Designing a minibinder for an Acidobacteriaceae DinB-like protein

A tyrosine on one of the target's helices is the landmark of this site, and two of the starting binder's three helices rest against it. The target is a DinB-like domain-containing protein from an Acidobacteriaceae bacterium, and the binder has 64 residues. Every verdict on binding, like every structure, comes from computation rather than measurement.

Target: MPDKELRQHLVTMLTEPNAHLTFDQVVSDFPPQYYGTMVDGHMHTAWQLLEHLRICQWDILEFSRDSDHVSPPFPEGYWPGQIAPPTDDAWNTSVERFKNDLQQMCDLISDESGDLFAKIPHGDGQTLLREALVLAKHNSYHMGQLVMLKKALKRLK

Starting binder: FEELLDALDDAFSAILQDDEIETDADYQRALTDAFEKILERAEEEGFDEGLVRLLAQEFYFAMF

Backbone model:
Amino acid sequence: MPDKELRQHLVTMLTEPNAHLTFDQVVSDFPPQYYGTMVDGHMHTAWQLLEHLRICQWDILEFSRDSDHVSPPFPEGYWPGQIAPPTDDAWNTSVERFKNDLQQMCDLISDESGDLFAKIPHGDGQTLLREALVLAKHNSYHMGQLVMLKKALKRLK
Amino acid sequence: FEELLDALDDAFSAILQDDEIETDADYQRALTDAFEKILERAEEEGFDEGLVRLLAQEFYFAMF
């Protein structure tokens, strides 16, 4: 597969991860009264999932481009400490940061001056291609959980 | 490669539209089954072993 086409496929996986659903489509109309609601059969609240998505994406992006990046402690550093947003603007702030980091990751993948197949010098054998695939799969999995949680919350009227 | 991406999209669409999949446990089980079948098909069709291995290797990171 030509390198340019592979980069485009990776970007598409990141921007349309769940059958053409975008991050915005999942989070923009999430009902605020339910950001911190625990639902039977679901392991996390919407806030926990959103912030987890943001932290993990931020970690992958910074690892991919910054040799001084220090990853959070696993697993607790990848999750928020609270089940609900700690402030009135925390949800929107997390959404904005996720979108900004997503765009920067897509820009990094699209930059043809970078080699998708080269090992990241400060890594342990990881390539940018690997980081893009990990991110795409991770985002798809947890956005799917948000979609299912949204459906479950509509049933609780 | 494009066929694999289509298969992944189809799997996510089917799972998210299935009203019998209600819990995180059901979701995770359904995804695991779908991904395993897609990876088996890709290997049988002689897909780039490096790409198939990367997809298989990173499957479990989606769950942390």

That tyrosine is target Y141. Each variant is built on and compared with the working design, meaning the best binder so far.

1. The binder bearing T23F/F35L is predicted to fall far short of the starting design. Binder T23 lies in a loop against target G41, while F35, on helix 2, only grazes target K137. The variant cannot be placed reliably, so its contacts are unknown. A bulky ring may crowd the loop, but either change could be responsible.

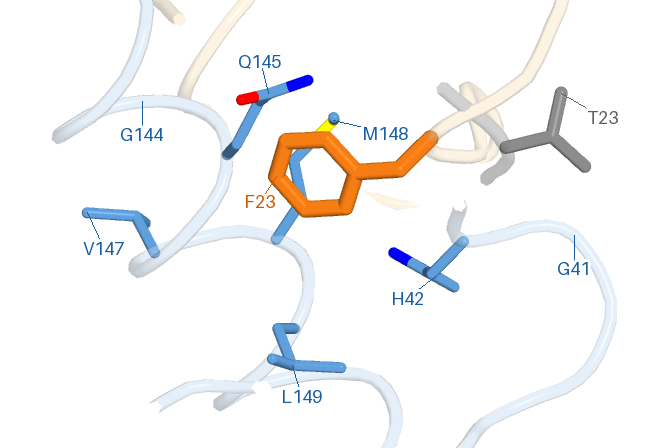
T23F laid onto the earlier pose, with the old side chain gray, the new one orange, and target residues including G41, H42 and M148 blue. These views use one predicted model apiece and draw its polar contacts as dashes; the text goes by what most predictions agree on, which may be fewer bonds.

2. With D9E/L54R in place, the binder is predicted to underperform the working design. Binder D9 only brushes target A19 and H20, whereas L54 sits against target L129, R130 and L133. No dependable pose emerges, but arginine plausibly suits a patch of leucines and another arginine poorly.

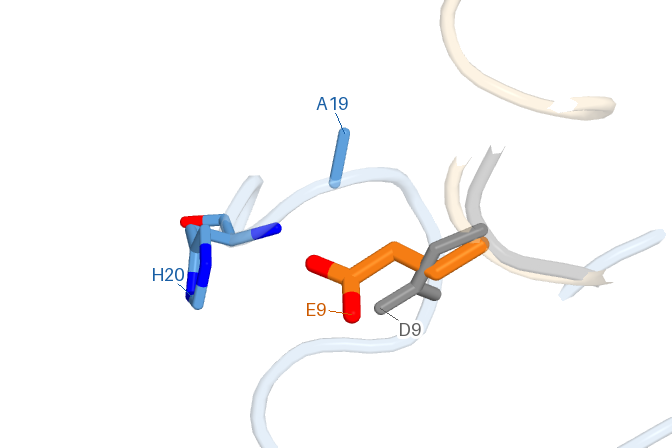
D9E beside target A19 and H20.

3. For L16R/D24N/Y27G, the predicted verdict is a severely impaired binder. Binder L16 covers target N18, G144 and V147, D24 hydrogen-bonds to the backbone of target G41 and M43, and Y27 lies along target Y141, G144, Q145 and M148. The modelling finds no convincing placement, perhaps because so much of one patch is disturbed at once.

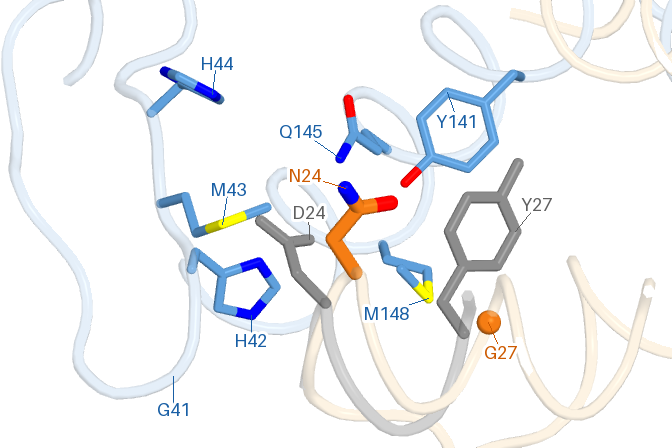
D24N and Y27G laid onto the earlier pose, near target G41, M43, Y141 and Q145.

4. If E22Q/F64Q is applied, predicted binding stays about flat, and the pair is not kept. Binder position 22 bonds to target H42 through its backbone, which glutamine does equally well. Binder F64 has backbone hydrogen bonds to target H52 and H142 and nestles against H52, F74 and Y78, while Q64 makes only glancing contact. Binder D9 also gains contact with target A19. The terminal ring appears dispensable.

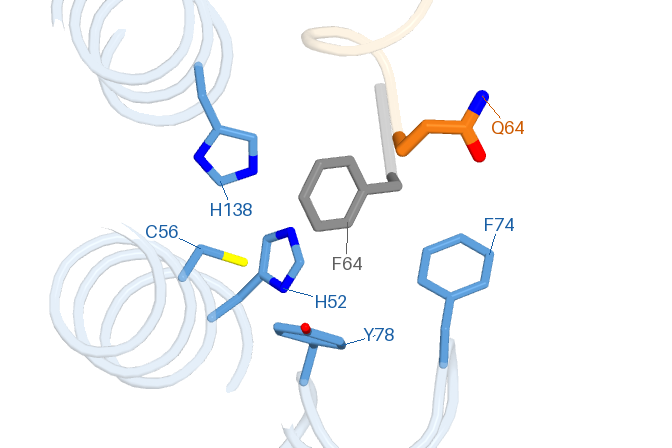
F64Q among target H52, F74 and Y78.

5. The thing to know about E22Q/A62G is that it strengthens the predicted interaction. Binder Q22 again keeps the backbone bond to target H42. Binder A62 presses on target K137 and H138, which glycine hardly reaches. Losing the methyl may let helix 3 settle more comfortably, though the contacts show no clear gain. Both changes enter the working design.

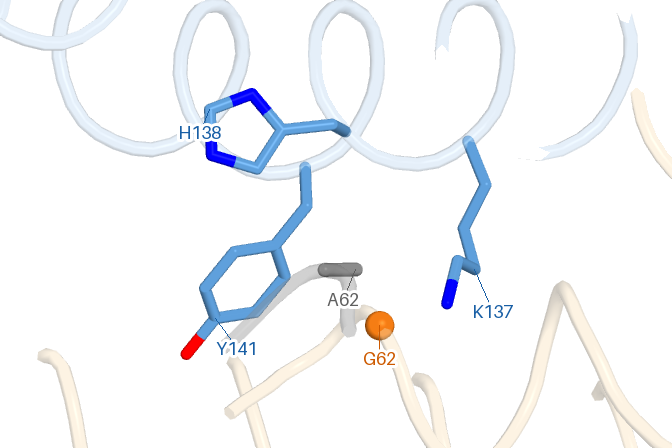
A62G facing target K137, H138 and Y141.

6. With D9E/L16E, the binder's modelled hold loosens sharply. Binder E16 keeps its contacts with target N18, V147 and K151, but loses those leucine makes with G144 and M148. Binder E9, like D9, only skims the surface, and binder F1 and L54 lose target M1 and R130 respectively. A charge on a largely nonpolar patch is a likely cost, although D9E has now appeared in two setbacks.

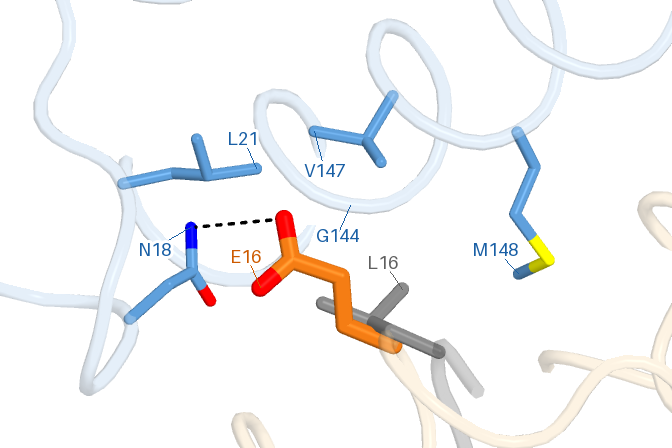
L16E near target N18, G144, V147 and M148.

7. The binder bearing F1M/F12E/F59V is predicted to outperform the working design, and replaces it. Binder F12 simply rests on target N18 and S140, whereas E12 forms a salt bridge with target K137 and a hydrogen bond to S140. Binder M1 keeps target L6 and trades target M1 and H9 for L129, while V59 gives up the ring's contact with target K137. Offering that lysine a charged partner is an attractive explanation, but it is not tested alone.

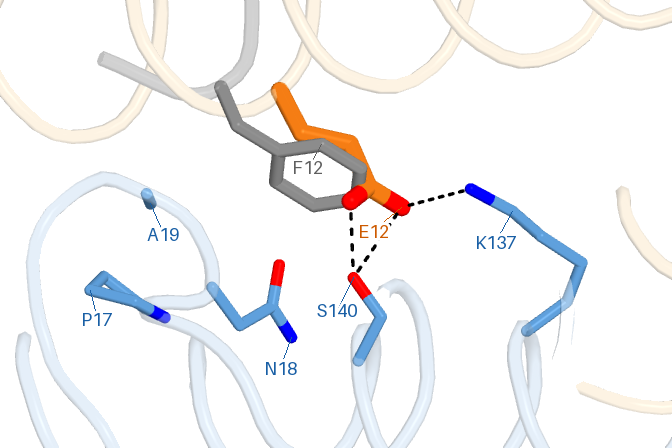
F12E with target N18, K137 and S140.

8. With Q22N/A25V/F61L in place, the binder trails the working design in the prediction. The backbone bond to target H42 survives, and binder positions 25 and 61 have no lasting target contact before or after. Elsewhere, binder L5, D6 and L16 lose target L133, H9 and A19 respectively, while binder D9 gains a bond to A19. Contacts at the changed positions do not explain the decline.

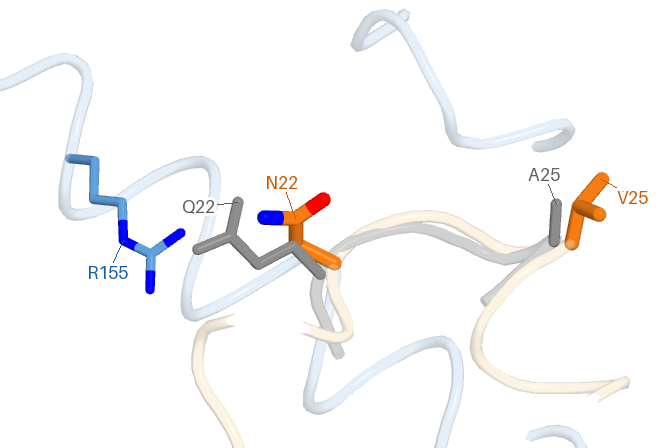
Q22N and A25V shown with target R155.

9. For Q22Y/D24L/F64H, the computed verdict is an impaired binder. Binder Y22 adds packing against target K151, A152 and R155, and position 64 swaps a bond to target H52 for one to S71 as the binder shifts. Binder L24 keeps the backbone pairing with target G41 but loses aspartate's contact with H42 and its hydrogen bond to M43. Leucine's side chain cannot accept that bond, which may be part of the cost.

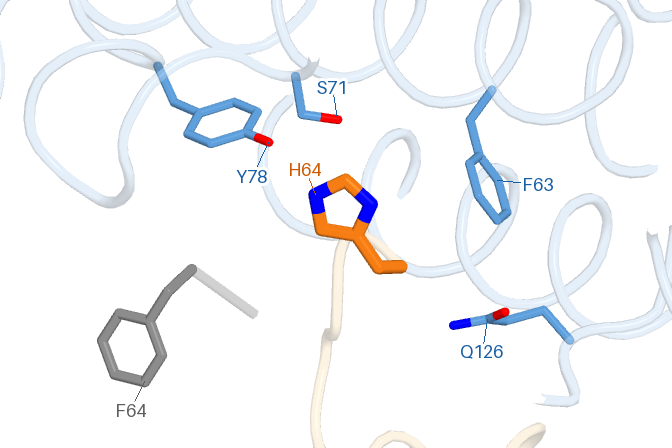
F64H near target S71 and Y78, with the old binder laid onto the new pose.

10. If D9T/F64Q is applied, predicted binding goes up, and both changes are carried forward. Binder T9 lightly touches target K137 as well as N18, and Q64 exchanges the backbone bond to target H52 for faint contacts nearby. The clearer gains lie elsewhere: binder L16 meets target N18, D24 bonds to target Q145, and V59 reaches target K137. F64Q belonged to a neutral pair in variant 4, which hints at T9, but the background differs.

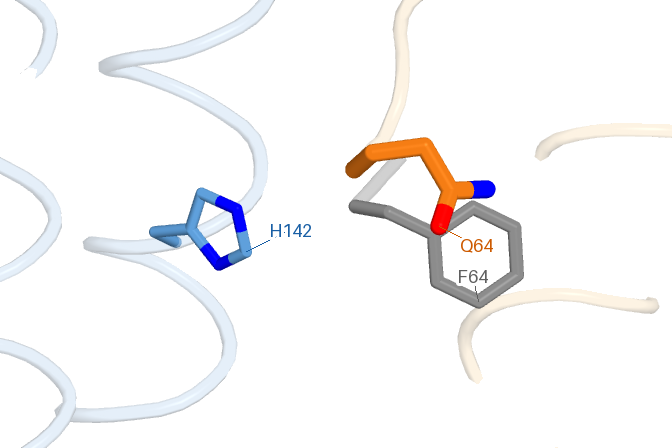
F64Q next to target H142.

11. The thing to know about E2Q/Q22V/E58K is that it weakens the modelled interaction. Binder E58 forms a salt bridge with target R130, and K58 puts a like charge there instead. Binder Q2 largely lets go of target H9, while V22 adds target K151 and A152 in a shifted pose reminiscent of variant 9. Both the repulsion and the shift could contribute.

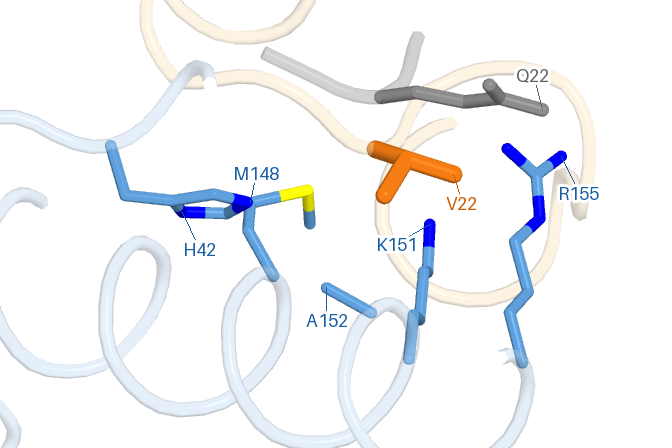
Q22V with target H42, K151, A152 and R155.

12. With L16F/T23V, the predicted hold on the target becomes much looser. Binder V23 touches target G41 just as threonine does. Binder F16 keeps target G144 and picks up H20, but loses N18 and the backbone bond to K151, and the binder moves. The ring may be too large for the space leucine fills, though losing the threonine hydroxyl could also matter.

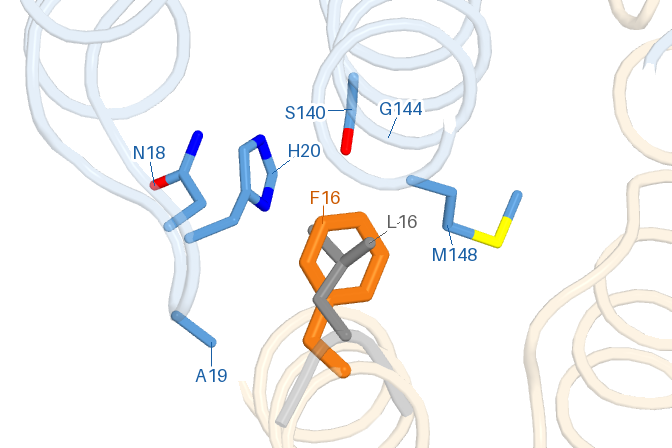
L16F among target N18, H20 and G144.

13. The binder bearing I21V/Y27Q/E58V is predicted to beat the working design by a wide margin, and takes its place. Binder Q27 retains tyrosine's bond to the backbone of target Y141, still lies against Y141 and M148, and adds a hydrogen bond to target Q145. Binder V58 gives up the salt bridge with target R130 and sits on L133, V134 and K137. Binder position 21 remains at the fringe of target M148, while T9 gains a bond to target K137 and F61 meets target R130. Better polar pairing at 27 and nonpolar packing at 58 may both help.

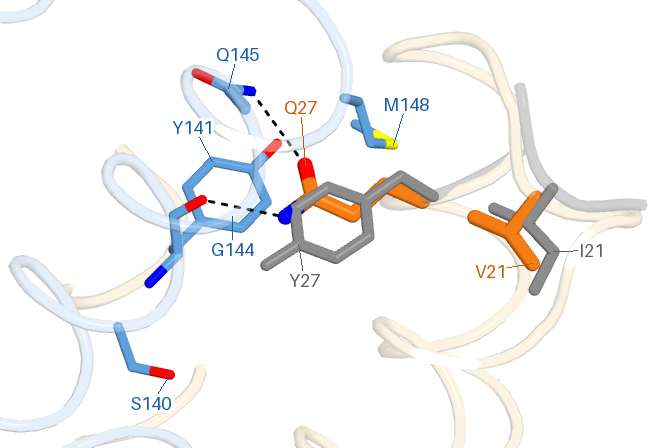
Y27Q and I21V near target Y141, Q145 and M148.

14. With L16N/Q27S/M63V in place, the binder is expected to do far worse than the working design. Binder L16 covers target N18, G144 and V147, and binder Q27 and M63 both touch target Y141. There is no trustworthy new pose. Asparagine is polar, and serine and valine are shorter than what they replace, so lost packing is a reasonable guess.

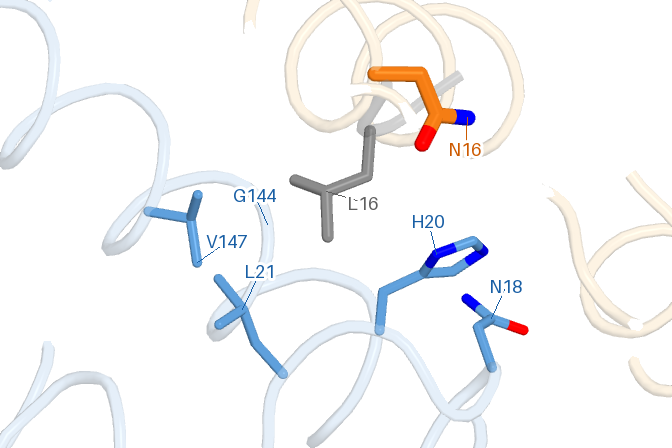
L16N beside target N18, G144 and V147.

15. For E2I/V58A, the predicted verdict is a roughly equivalent binder, so the working design stays. Binder I2 keeps target H9 and adds target E5. Binder A58 retains target L133 and V134 but not K137, which also loses its bond to binder T9. Binder L54 and L55 both gain contact with target L133, possibly compensating.

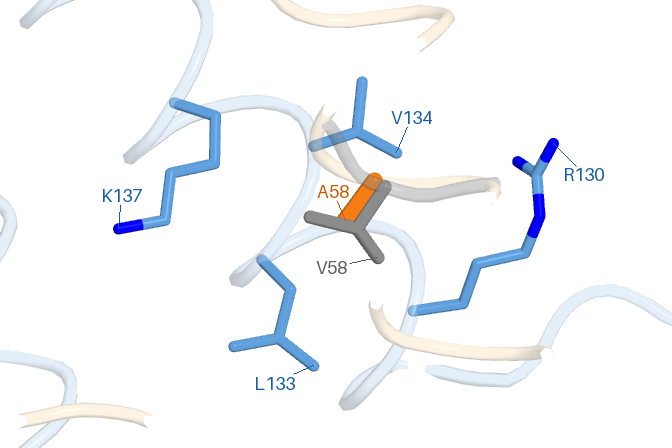
V58A facing target L133, V134 and K137.

16. If L8M/E12D is applied, predicted binding drops steeply. Binder L8 and E12 both lean on target K137, with E12 supplying the salt bridge and the bond to target S140. The variant's placement is too uncertain to read. Aspartate keeps the charge but may be too short to reach both partners, and the methionine may share the blame.

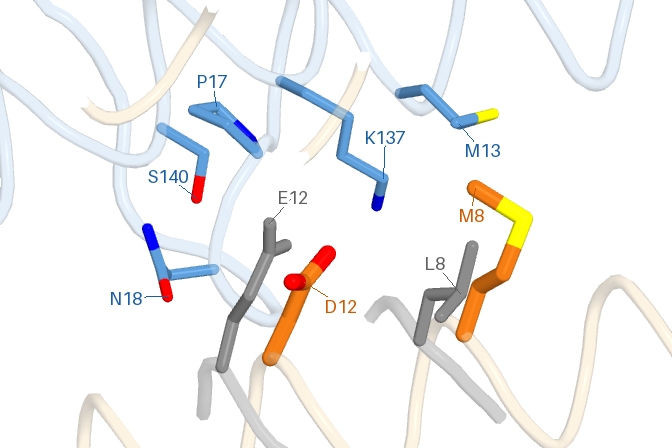
E12D and L8M laid onto the earlier pose, near target M13, K137 and S140.

The best design overall is variant 13, with a confidently modelled interface and far better predicted binding than the start. It carries F1M/D9T/F12E/I21V/E22Q/Y27Q/E58V/F59V/A62G/F64Q.

Final binder: MEELLDALTDAESAILQDDEVQTDADQQRALTDAFEKILERAEEEGFDEGLVRLLAQVVYFGMQ

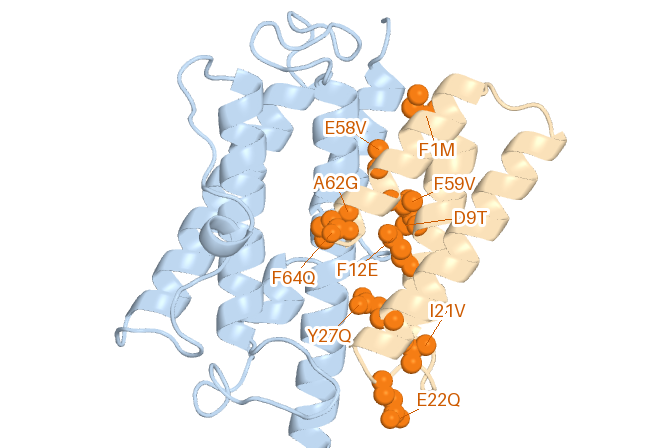
The final complex, with the target pale blue, the binder pale orange, and side chains that differ from the start as orange spheres.

So what does this target want? Since changes always come in groups, preferences at single positions are inferences. On binder helix 1, the predictions favor surrounding target K137 with leucine at 8, threonine at 9 and glutamate at 12, the last also reaching target S140. They favor leucine at binder 16, against target G144 and V147. Around the start of helix 2, they favor threonine at 23, aspartate at 24 to bond to the target's G41 to M43 loop, and glutamine at 27 for target Y141 and Q145. Binder L31 and M63 provide further nonpolar cover for Y141. On helix 3, they favor a small nonpolar residue at 58 over target L133 and V134, with glycine at 62 and no need for a ring at 64.

The predictions argue against charged, polar or aromatic replacements at binder 16, very short side chains at 27, a shorter acid at 12, and positive charges at 54 or 58 near target R130. Extra packing from binder 22 onto target K151 and A152 also deserves caution, since both variants that gain it shift the pose and are predicted to bind less well.